# Fitting an antibody to a Rhizobiaceae thermonuclease family protein

How can a binder cover a surface where charged and nonpolar side chains lie side by side? Burying hydrocarbon is favorable, but taking water away from a charge is costly unless a partner replaces it. A helix and its neighboring loops on a Rhizobiaceae thermonuclease family protein pose this problem for an antibody Fv. All structures and outcomes here are computed predictions, and real binding may differ.

Target: MGLNQQSRTPAISGPFRKCGSVRHTCVVDGDTFWLDGVKIRIADIDTPEVSEPRCASEARLGARATDRLVSLLNGGAFDLEPLPDRDEDRYGRKLRIVVRNGRSIGDILVSEGLARTWSGRREPWC

Starting antibody: VH: EVQLVQSGAEVKKPGESLKISCKGSGYTFTVSAVGWVRQMPGKGLEWMGLIWYYDLRTEYSPSFQGQVTISADKSITTAYLQWSSLKASDTAMYYCARREFLATEYRLSWGQGTLVTVSS VL: DIVMTQTPLSSPVTLGQPASISCRSSQSLPQLDGSNLLSWLQQRPGQPPRLLIYEASNRASGVPDRFSGSGAGTDFTLKISRVEAEDVGVYYCMQDHQSPDTFGGGTKVEIK

Backbone model:
């Protein structure tokens, strides 16, 4: 995440929808989405799983977090901020913080009980 | 709307095996689980266990752990409840119930029930 | 296991009068977003159960507005504002907050 990246990209806005078979600009779950064919992991949060939940509570919260992220990303322009020392995780997802008007979109999900602040590891939802 | 159709009533003797089914239709791509519920004659509902379709992982209520086997064939959206050796005390109505996890609502659909009678 | 305790066991009600059913859980039921994973089911005579209320207070599709749910934490209530003949049956609360799922013992509503 060196000085060679723009500190902000031009304003990014939707429309985003939940992903189908074509993965270009769509939301996977509450902390993962595709933008222009690039898979983005929202680095400051963790959300419940939607495809492989371990309990009913995780399944329900995951569905809500996914729908809420679609709504938030479509709610106006945002910026993607890289982490200071890391561009990707080991799975090749771009690690970014989603920011609007100086505020993390991830923090909105946390405040609504749909995400947890990333603790450095994946915590169980059950 | 999800429709759950259970296999027909069974009359069995103690010691016999049995496998009953619950076939779903109208499923979406949403995550779902199918549970089994026992209702003994004149009694309330008892949760037996469930199966998640995505990995076929099962969960059992402690009273039913080791007493029955829950399984599924996700290619035909069918869940199963199975006894290796029936007892007279297994005489009951058995319901399947399917939960779908949606952001804006909770869906819990019920099969019509399968009456199992176990008698000498 | 979360124990669900229903009262009363039987509720004979005059047609057109209200009925109220209580359910208490041995543990608090809200999930992280504050919603309570408490459902109410109706089982009419000879029929399978059907969902009436989910998340303590939300009516399922097709459920008349004379049914309402309230409560949070460990104490929940189902109310029928005006009991009709078709409301005869057994009502159960259910939680799926924590495995295994558990039911209340049931409350029989009948016309007296």
């Amino acid at each position: 995440m060196g000085l060679n990246q723009q500190s902000r990209t031009p304003a990014i806005s939707g429309p985003f929808r939940k992903c189908g078979s074509v993965r270009h600009t769509c939301v996977v779950d509450g902390d993962t989405f595709w933008l222009d064919g690039v898979k983005i992991r929202i680095a400051d949060i963790d959300t419940p799983e939607v495809s492989e939940p371990r309990c009913a509570s995780e399944a329900r919260l995951g569905a809500r977090a996914t729908d809420r992220l679609v709504s938030l990303l479509n709610g106006g322009a945002f910026d993607l901020e890289p982490l200071p020392d890391r561009d990707e995780d080991r799975y090749g997802r771009k690690l970014r913080i989603v920011v609007r008007n100086g505020r993390s979109i991830g923090d909105i999900l946390v405040s609504e009980g749909l995400a947890r602040t990333w603790s450095g590891r994946r915590e169980p939802w059950c | 709307e999800v429709q759950l159709v259970q296999s027909g009533a069974e009359v069995k003797k103690p010691g016999e095996s049995l496998k009953i089914s619950c076939k779903g239709s109208g499923y979406t791509f949403t995550v779902s689980a199918v549970g089994w519920v026992r209702q003994m004659p004149g009694k309330g509902l008892e949760w037996m266990g469930l199966i998640w379709y995505y990995d076929l992982r099962t969960e059992y209520s402690p009273s039913f752990q080791g007493q029955v086997t829950i399984s599924a064939d996700k290619s035909i959206t069918t869940a199963y409840l199975q006894w290796s050796s029936l007892k007279a005390s297994d005489t009951a109505m058995y319901y399947c119930a399917r939960r779908e996890f949606l952001a804006t609502e909770y869906r819990l659909s019920w099969g019509q029930g399968t009456l199992v009678t176990v008698s000498s | 296991d979360i124990v669900m305790t229903q009262t009363p066991l039987s509720s004979p009600v005059t047609l057109g009068q209200p009925a109220s059913i209580s359910c208490r859980s041995s543990q608090s039921l809200p999930q992280l977003d504050g919603s309570n994973l408490l459902s109410w089911l109706q089982q009419r005579p000879g029929q399978p159960p059907r969902l009436l209320i989910y998340e303590a207070s939300n009516r399922a599709s097709g459920v008349p507005d004379r049914f309402s749910g309230s409560g949070a934490g460990t104490d929940f209530t189902l109310k029928i504002s005006r009991v009709e003949a078709e409301d005869v049956g057994v009502y159960y609360c259910m939680q799926d907050h924590q495995s295994p799922d558990t039911f209340g013992g049931g409350t029989k509503v009948e016309i007296k």

Numbering runs sequentially along each chain, and residues without a heavy-chain or light-chain label belong to the target. Each mutant is built on and compared with the reference, the best design so far.

## 1. Heavy-chain F101Y and L102S

In CDR-H3, heavy-chain Phe101 rests on the target's Ala56 and Ala59, while heavy-chain Leu102 grazes Arg60 and Ala63. Suppose both substitutions were present. Would the antibody become a poorer binder?

Yes, a far poorer one is predicted, with no reliable bound arrangement. Both substitutions add hydroxyl groups, which may be costly to bury against alanines.

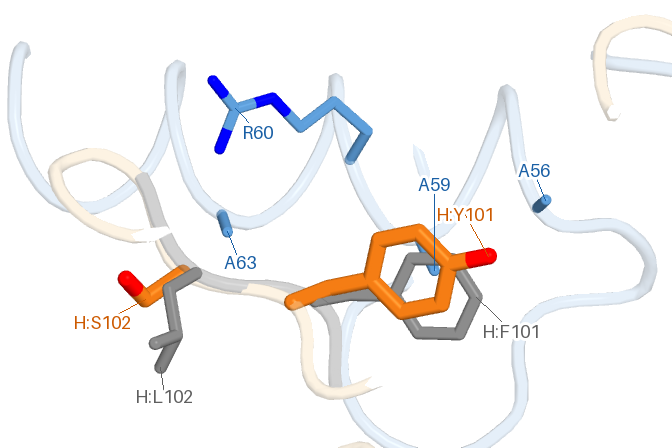
Heavy-chain F101Y and L102S near Ala56, Ala59, Arg60 and Ala63, with old side chains gray, new ones orange and target residues blue. Here and below, any dashes link polar atoms that lie close in one sampled model; only those that persist from model to model count as bonds in the text.

## 2. Heavy-chain R99E, light-chain Q31I and D101Y

Light-chain Gln31, in CDR-L1, hydrogen-bonds to Ser57 and touches Leu61. Heavy-chain Arg99 and light-chain Asp101 make no lasting target contact. Do these substitutions weaken binding?

No, predicted binding is much stronger, and this mutant becomes the reference. Light-chain Ile31 lies against Ser57 and Leu61, heavy-chain Glu99 just reaches Arg60, and light-chain Tyr101 brushes Ala56. Arg60 loses a backbone hydrogen bond but gains packing from heavy-chain Phe101 and Tyr106 and light-chain Leu37. Reversing a positive charge near Arg60 may help, as may covering Leu61 with hydrocarbon, but their shares cannot be separated.

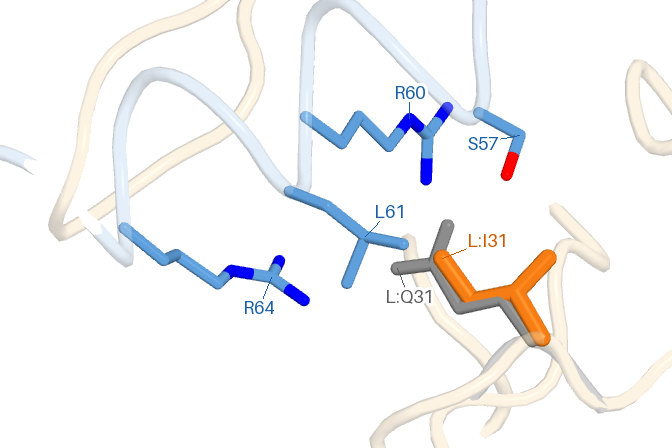
Light-chain Q31I with Ser57, Arg60, Leu61 and Arg64.

## 3. Heavy-chain T104R and Y106R, light-chain L37I

Heavy-chain Thr104 grazes Asp67, heavy-chain Tyr106 leans on Arg60, and light-chain Leu37 touches Ser57 and Arg60. What happens to affinity when all three are replaced?

Predicted affinity falls sharply, and the antibody cannot be placed with confidence. Two added positive charges near Arg60 plausibly outweigh any attraction to Asp67.

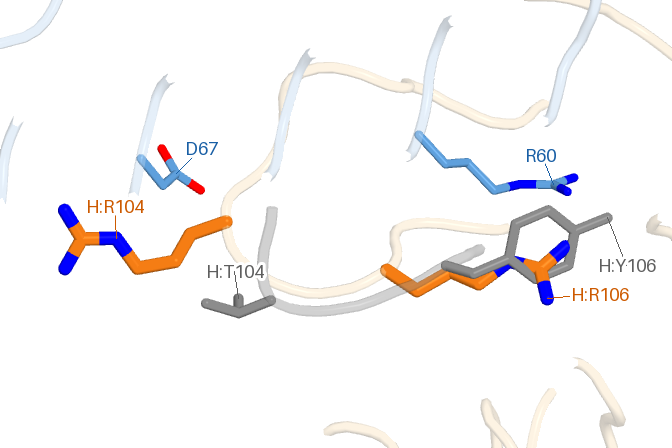
Heavy-chain Y106R and T104R with Arg60 and Asp67.

## 4. Heavy-chain R57L, light-chain I31Q and L32E

Heavy-chain Arg57 hydrogen-bonds to the backbone of Arg54, despite their like charges. Light-chain Ile31 covers Ser57 and Leu61, and light-chain Leu32 covers Gly113 and Trp125. True or false: these substitutions strengthen binding.

False; modelled binding gets much weaker, and no dependable complex emerges. Glutamate probably suits the nonpolar patch at Trp125 poorly, although the other substitutions may also cost contacts.

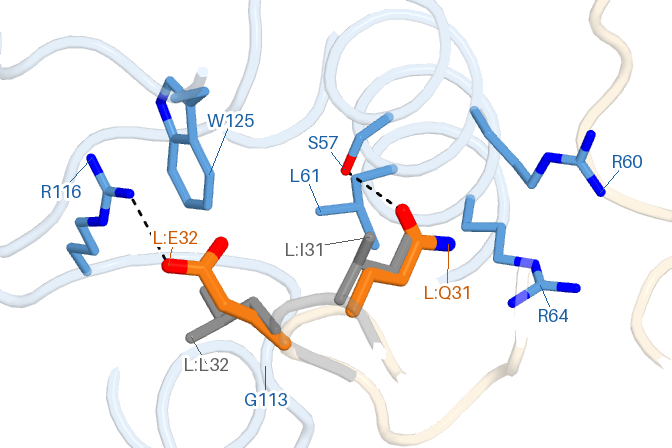
Light-chain L32E and I31Q with Ser57, Leu61, Gly113 and Trp125.

## 5. Heavy-chain Y54G, light-chain E55D

Heavy-chain Tyr54, in CDR-H2, lies against Glu52 and Pro53 and hydrogen-bonds to their backbone. Light-chain Glu55, in CDR-L2, forms salt bridges with Arg60 and Arg64. Suppose both were shortened in this way. Would the antibody become a poorer binder?

No, a better one is predicted, and it becomes the reference. Light-chain Asp55 keeps both salt bridges. Heavy-chain Gly54 only skims Ser51 and Glu52, while heavy-chain Trp52 gains contact with Ala56 and heavy-chain Asp55 meets Glu52. Glycine may let the loop settle differently, though the contacts do not clearly explain the gain.

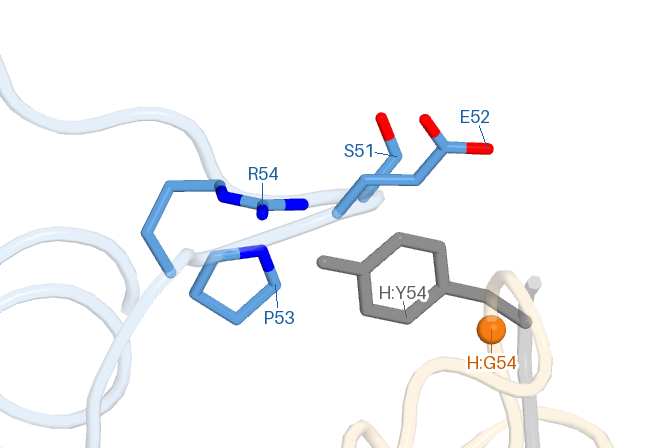
Heavy-chain Y54G with Ser51, Glu52, Pro53 and Arg54.

## 6. Heavy-chain R57N and F101D, light-chain D55E

Heavy-chain Arg57 bonds to the backbone of Pro53 and Arg54, heavy-chain Phe101 covers Ala56, Ala59 and Arg60, and light-chain Asp55 pairs with Arg60 and Arg64. Do these substitutions make a weaker binder?

Yes, much weaker by prediction, with no trustworthy placement. Burying aspartate against two alanines is a likely cause, whereas light-chain Glu55 forms both salt bridges in the starting antibody.

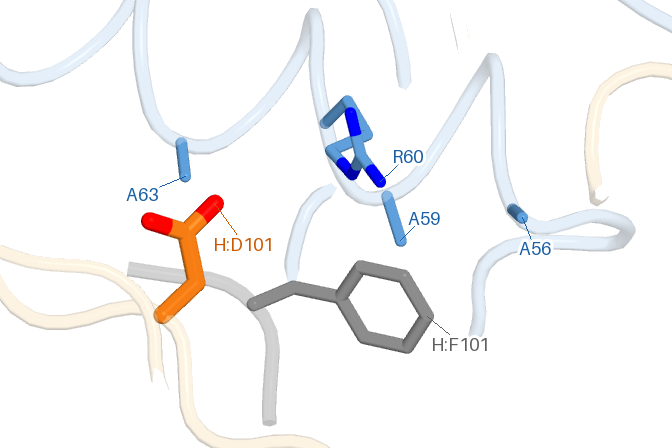
Heavy-chain F101D, laid onto the reference pose, with Ala56, Ala59, Arg60 and Ala63.

## 7. Heavy-chain A103L, light-chain I31W and D96F

Heavy-chain Ala103 touches Asp67, and light-chain Ile31 touches Ser57 and Leu61. Light-chain Asp96, in CDR-L3, meets Ala56 and pairs with Arg60. What happens to affinity with these substitutions?

Computed affinity falls steeply, leaving the binding geometry uncertain. All three side chains grow, so crowding against the helix is a reasonable explanation.

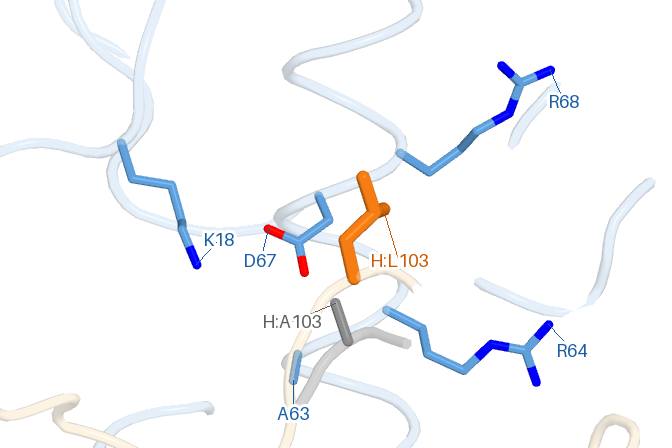
Heavy-chain A103L with Ala63, Arg64 and Asp67.

## 8. Heavy-chain R57E, light-chain L32A

Heavy-chain Arg57 holds the backbone of Pro53 and Arg54, while light-chain Leu32 sits on Gly113 and Trp125. True or false: this pair of substitutions strengthens binding.

False; predicted binding gets weaker, and the antibody docks differently. Heavy-chain Glu57 pairs with Arg68 rather than Arg54, and light-chain Ala32 has no stable contact. Losing a hold on both loops may let the antibody shift.

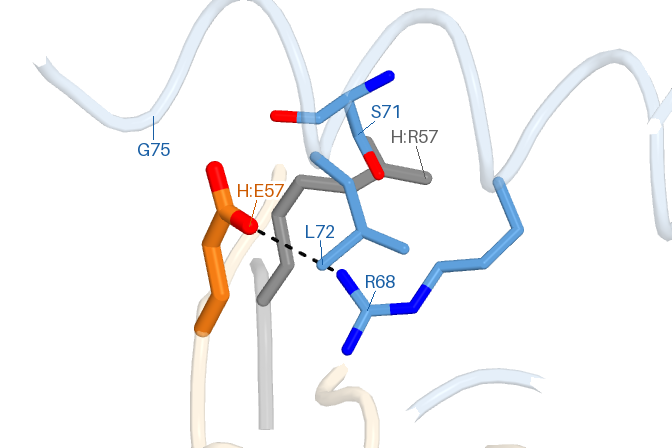
Heavy-chain R57E with Arg68, Ser71 and Leu72, the reference laid onto the mutant's pose.

## 9. Heavy-chain Y53D, R57N and A103V

Heavy-chain Tyr53 has no consistent target contact, heavy-chain Arg57 bonds to the backbone of Pro53 and Arg54, and heavy-chain Ala103 meets Asp67. Suppose all three substitutions were present. Would binding be poorer?

Yes, it is expected to be far poorer. Heavy-chain Val103 keeps the Asp67 contact and adds a backbone hydrogen bond to Arg64, but heavy-chain Asn57 scarcely reaches Arg54, and light-chain Leu37 leaves Ser57. Heavy-chain Asp53 stays off the target. The lost hydrogen bonds or a disturbed CDR-H2 could be responsible.

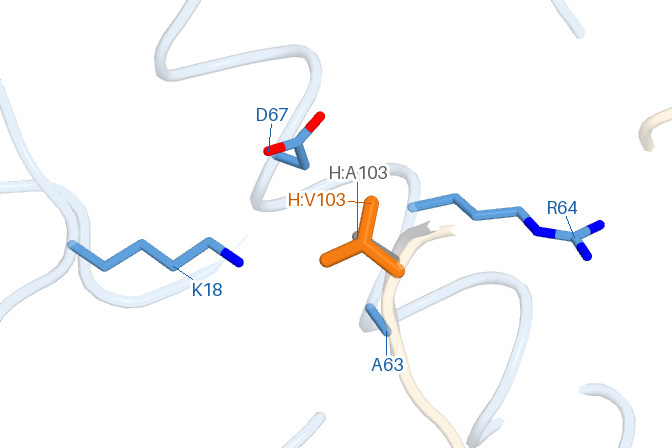
Heavy-chain A103V with Lys18, Ala63, Arg64 and Asp67.

## 10. Heavy-chain A103Q and Y106F, light-chain D96I

Heavy-chain Ala103 touches Asp67, heavy-chain Tyr106 leans on Arg60, and light-chain Asp96 pairs with Arg60 beside Ala56. Do these substitutions weaken binding?

Yes, modelled binding is weaker. Heavy-chain Gln103 reaches Lys18 as well as Asp67, heavy-chain Phe106 only grazes Arg60, and light-chain Ile96 keeps just Ala56. Loosening two contacts with Arg60 at once may explain the decline.

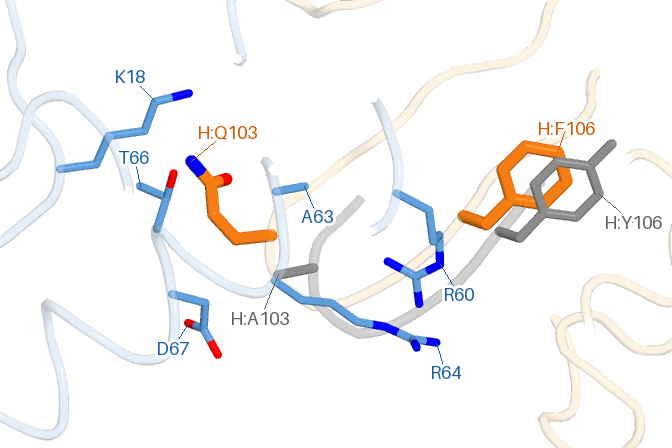
Heavy-chain A103Q and Y106F with Lys18, Arg60 and Asp67.

## 11. Heavy-chain D55N, light-chain D33N

Heavy-chain Asp55 forms a salt bridge with Arg54 but lies close to the like-charged Glu52. Light-chain Asp33, in CDR-L1, pairs with Arg64 amid Leu61, Gly113 and Leu114. What happens to affinity when both become amides?

Predicted affinity drops greatly, and no convincing complex forms. Asparagine nearly preserves aspartate's shape, which suggests that at least one of these charges matters.

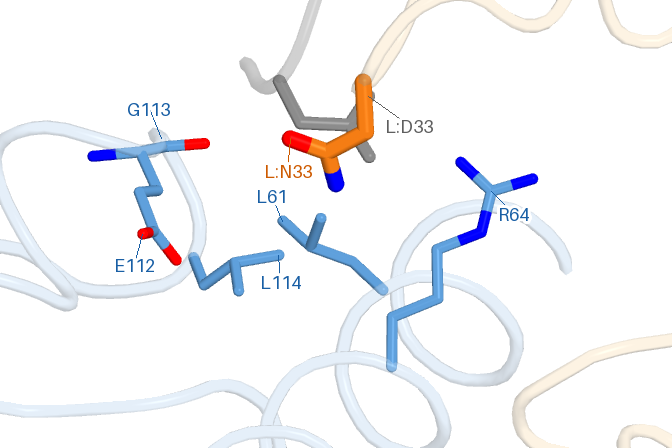
Light-chain D33N with Leu61, Arg64, Gly113 and Leu114.

## 12. Heavy-chain F101P, light-chain D33F

Heavy-chain Phe101 covers Ala56, Ala59 and Arg60, and light-chain Asp33 partners Arg64. True or false: these substitutions strengthen binding.

False; computed binding is far weaker, without a settled position. Proline probably gives up the ring's broad contact and may distort CDR-H3, while phenylalanine cannot form a salt bridge with Arg64.

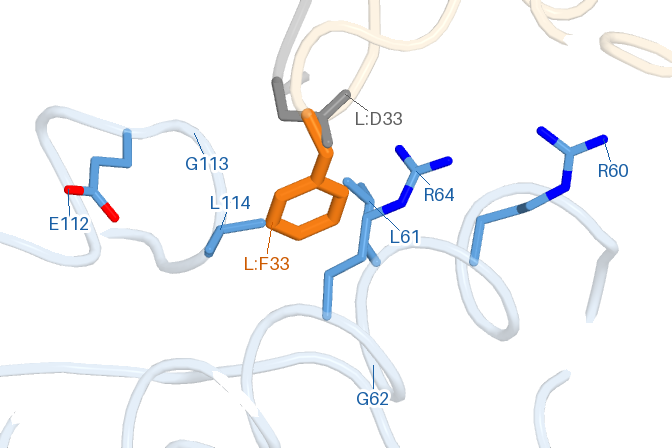
Light-chain D33F, laid onto the reference pose, with Leu61, Arg64, Gly113 and Leu114.

## 13. Heavy-chain W52I and Y106W, light-chain D33I

Heavy-chain Trp52 spans Pro53, Cys55, Ala56 and Ala59. Heavy-chain Tyr106 meets Arg60, and light-chain Asp33 pairs with Arg64. Suppose these substitutions were present. Would the antibody be a poorer binder?

Yes, a much poorer one is predicted, and its placement is unreliable. This is the third large loss involving light-chain Asp33, which implicates its salt bridge, though removing the broad tryptophan ring could also matter.

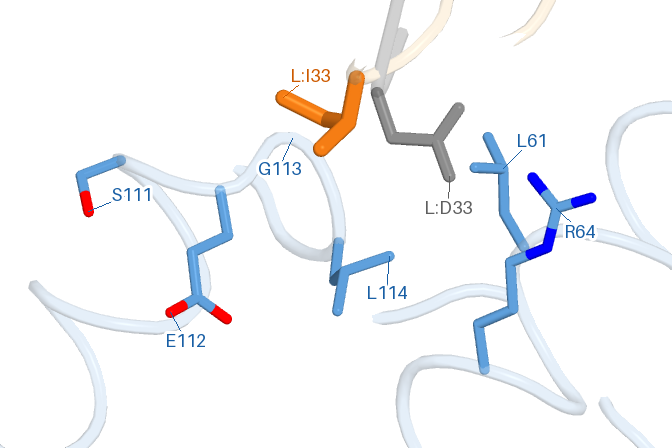
Light-chain D33I, laid onto the reference pose, with Leu61, Arg64, Gly113 and Leu114.

## 14. Heavy-chain V31E and F101L

Heavy-chain Val31, in CDR-H1, touches Pro53, and heavy-chain Phe101 lies across Ala56, Ala59 and Arg60. Do these substitutions make a weaker binder?

Yes, far weaker in the model, with no well-defined complex. Leucine may cover the helix less fully than an aromatic ring, and glutamate may be unwelcome beside Pro53 and the acidic Glu52.

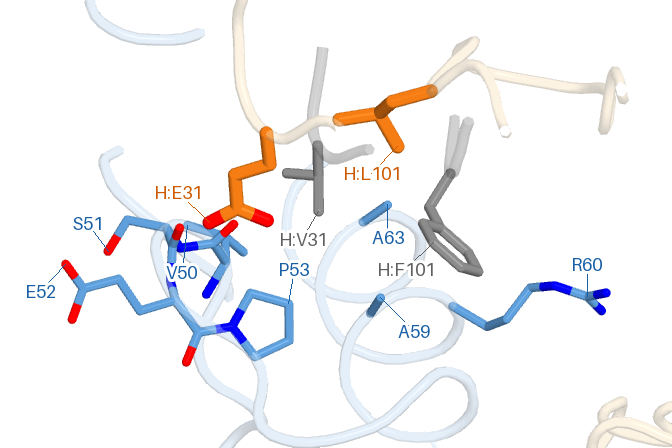
Heavy-chain F101L and V31E, laid onto the reference pose, with Glu52, Pro53, Ala59 and Arg60.

## 15. Heavy-chain D55H, light-chain D96I

Heavy-chain Asp55 pairs with Arg54 while pressing against Glu52, and light-chain Asp96 pairs with Arg60 while touching Ala56. What happens to affinity when both are replaced?

Predicted affinity rises, and this mutant becomes the reference. Heavy-chain His55 rests on Glu52 and hydrogen-bonds to the Pro53 backbone, while heavy-chain Arg57 loses its backbone bonds. Light-chain Ile96 keeps the Ala56 contact, and heavy-chain Leu102 gains a backbone hydrogen bond to Arg60. Relief of repulsion with Glu52 may help offset two lost salt bridges. Light-chain D96I also appears in the less favorable mutant 10, so its own effect remains unclear.

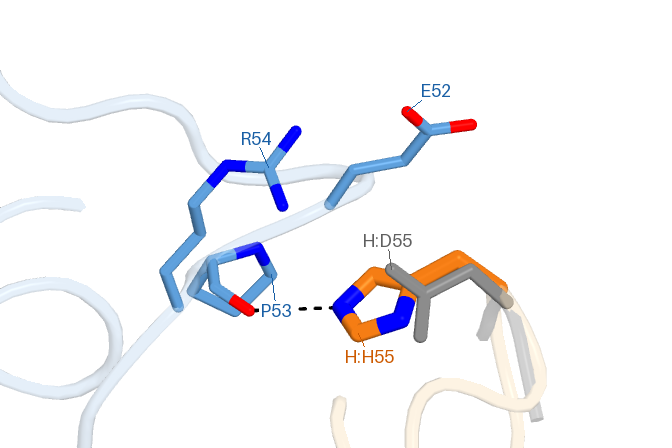
Heavy-chain D55H with Glu52, Pro53 and Arg54.

## What the target asks of a binder

Mutant 15 is the best design overall, predicted to bind far better than the start through a confidently modelled interface. It carries heavy-chain Y54G, D55H and R99E with light-chain Q31I, E55D, D96I and D101Y.

Final antibody: VH: EVQLVQSGAEVKKPGESLKISCKGSGYTFTVSAVGWVRQMPGKGLEWMGLIWYGHLRTEYSPSFQGQVTISADKSITTAYLQWSSLKASDTAMYYCAREEFLATEYRLSWGQGTLVTVSS VL: DIVMTQTPLSSPVTLGQPASISCRSSQSLPILDGSNLLSWLQQRPGQPPRLLIYDASNRASGVPDRFSGSGAGTDFTLKISRVEAEDVGVYYCMQIHQSPYTFGGGTKVEIK

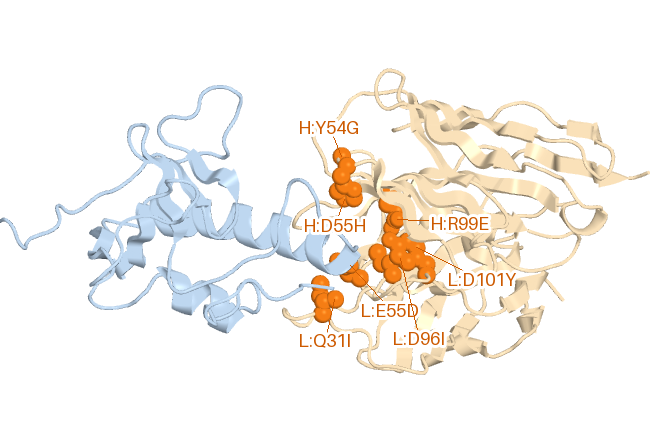
The final complex, with the target pale blue, the antibody pale orange and side chains that differ from the start as orange spheres.

Because every mutant combines substitutions, preferences at single positions are inferences. The predictions favor acidic partners for the helix arginines: light-chain Asp33 for Arg64, and light-chain Asp55 for both Arg60 and Arg64. They favor aromatic rings, heavy-chain Trp52 and Phe101, over the stretch from Pro53 to Arg60, and aliphatic light-chain Ile31 and Leu32 against Leu61 and Trp125 respectively. Small heavy-chain Ala103 suits the helix near Asp67, and heavy-chain Gly54 and His55 suit the loop around Glu52.

The predictions disfavor added positive charge near Arg60, polar groups on the nonpolar patches, several bulky additions along the helix, and removal of light-chain Asp33. Every mutant that replaces heavy-chain Arg57 also fares worse, although its final contacts do not explain why.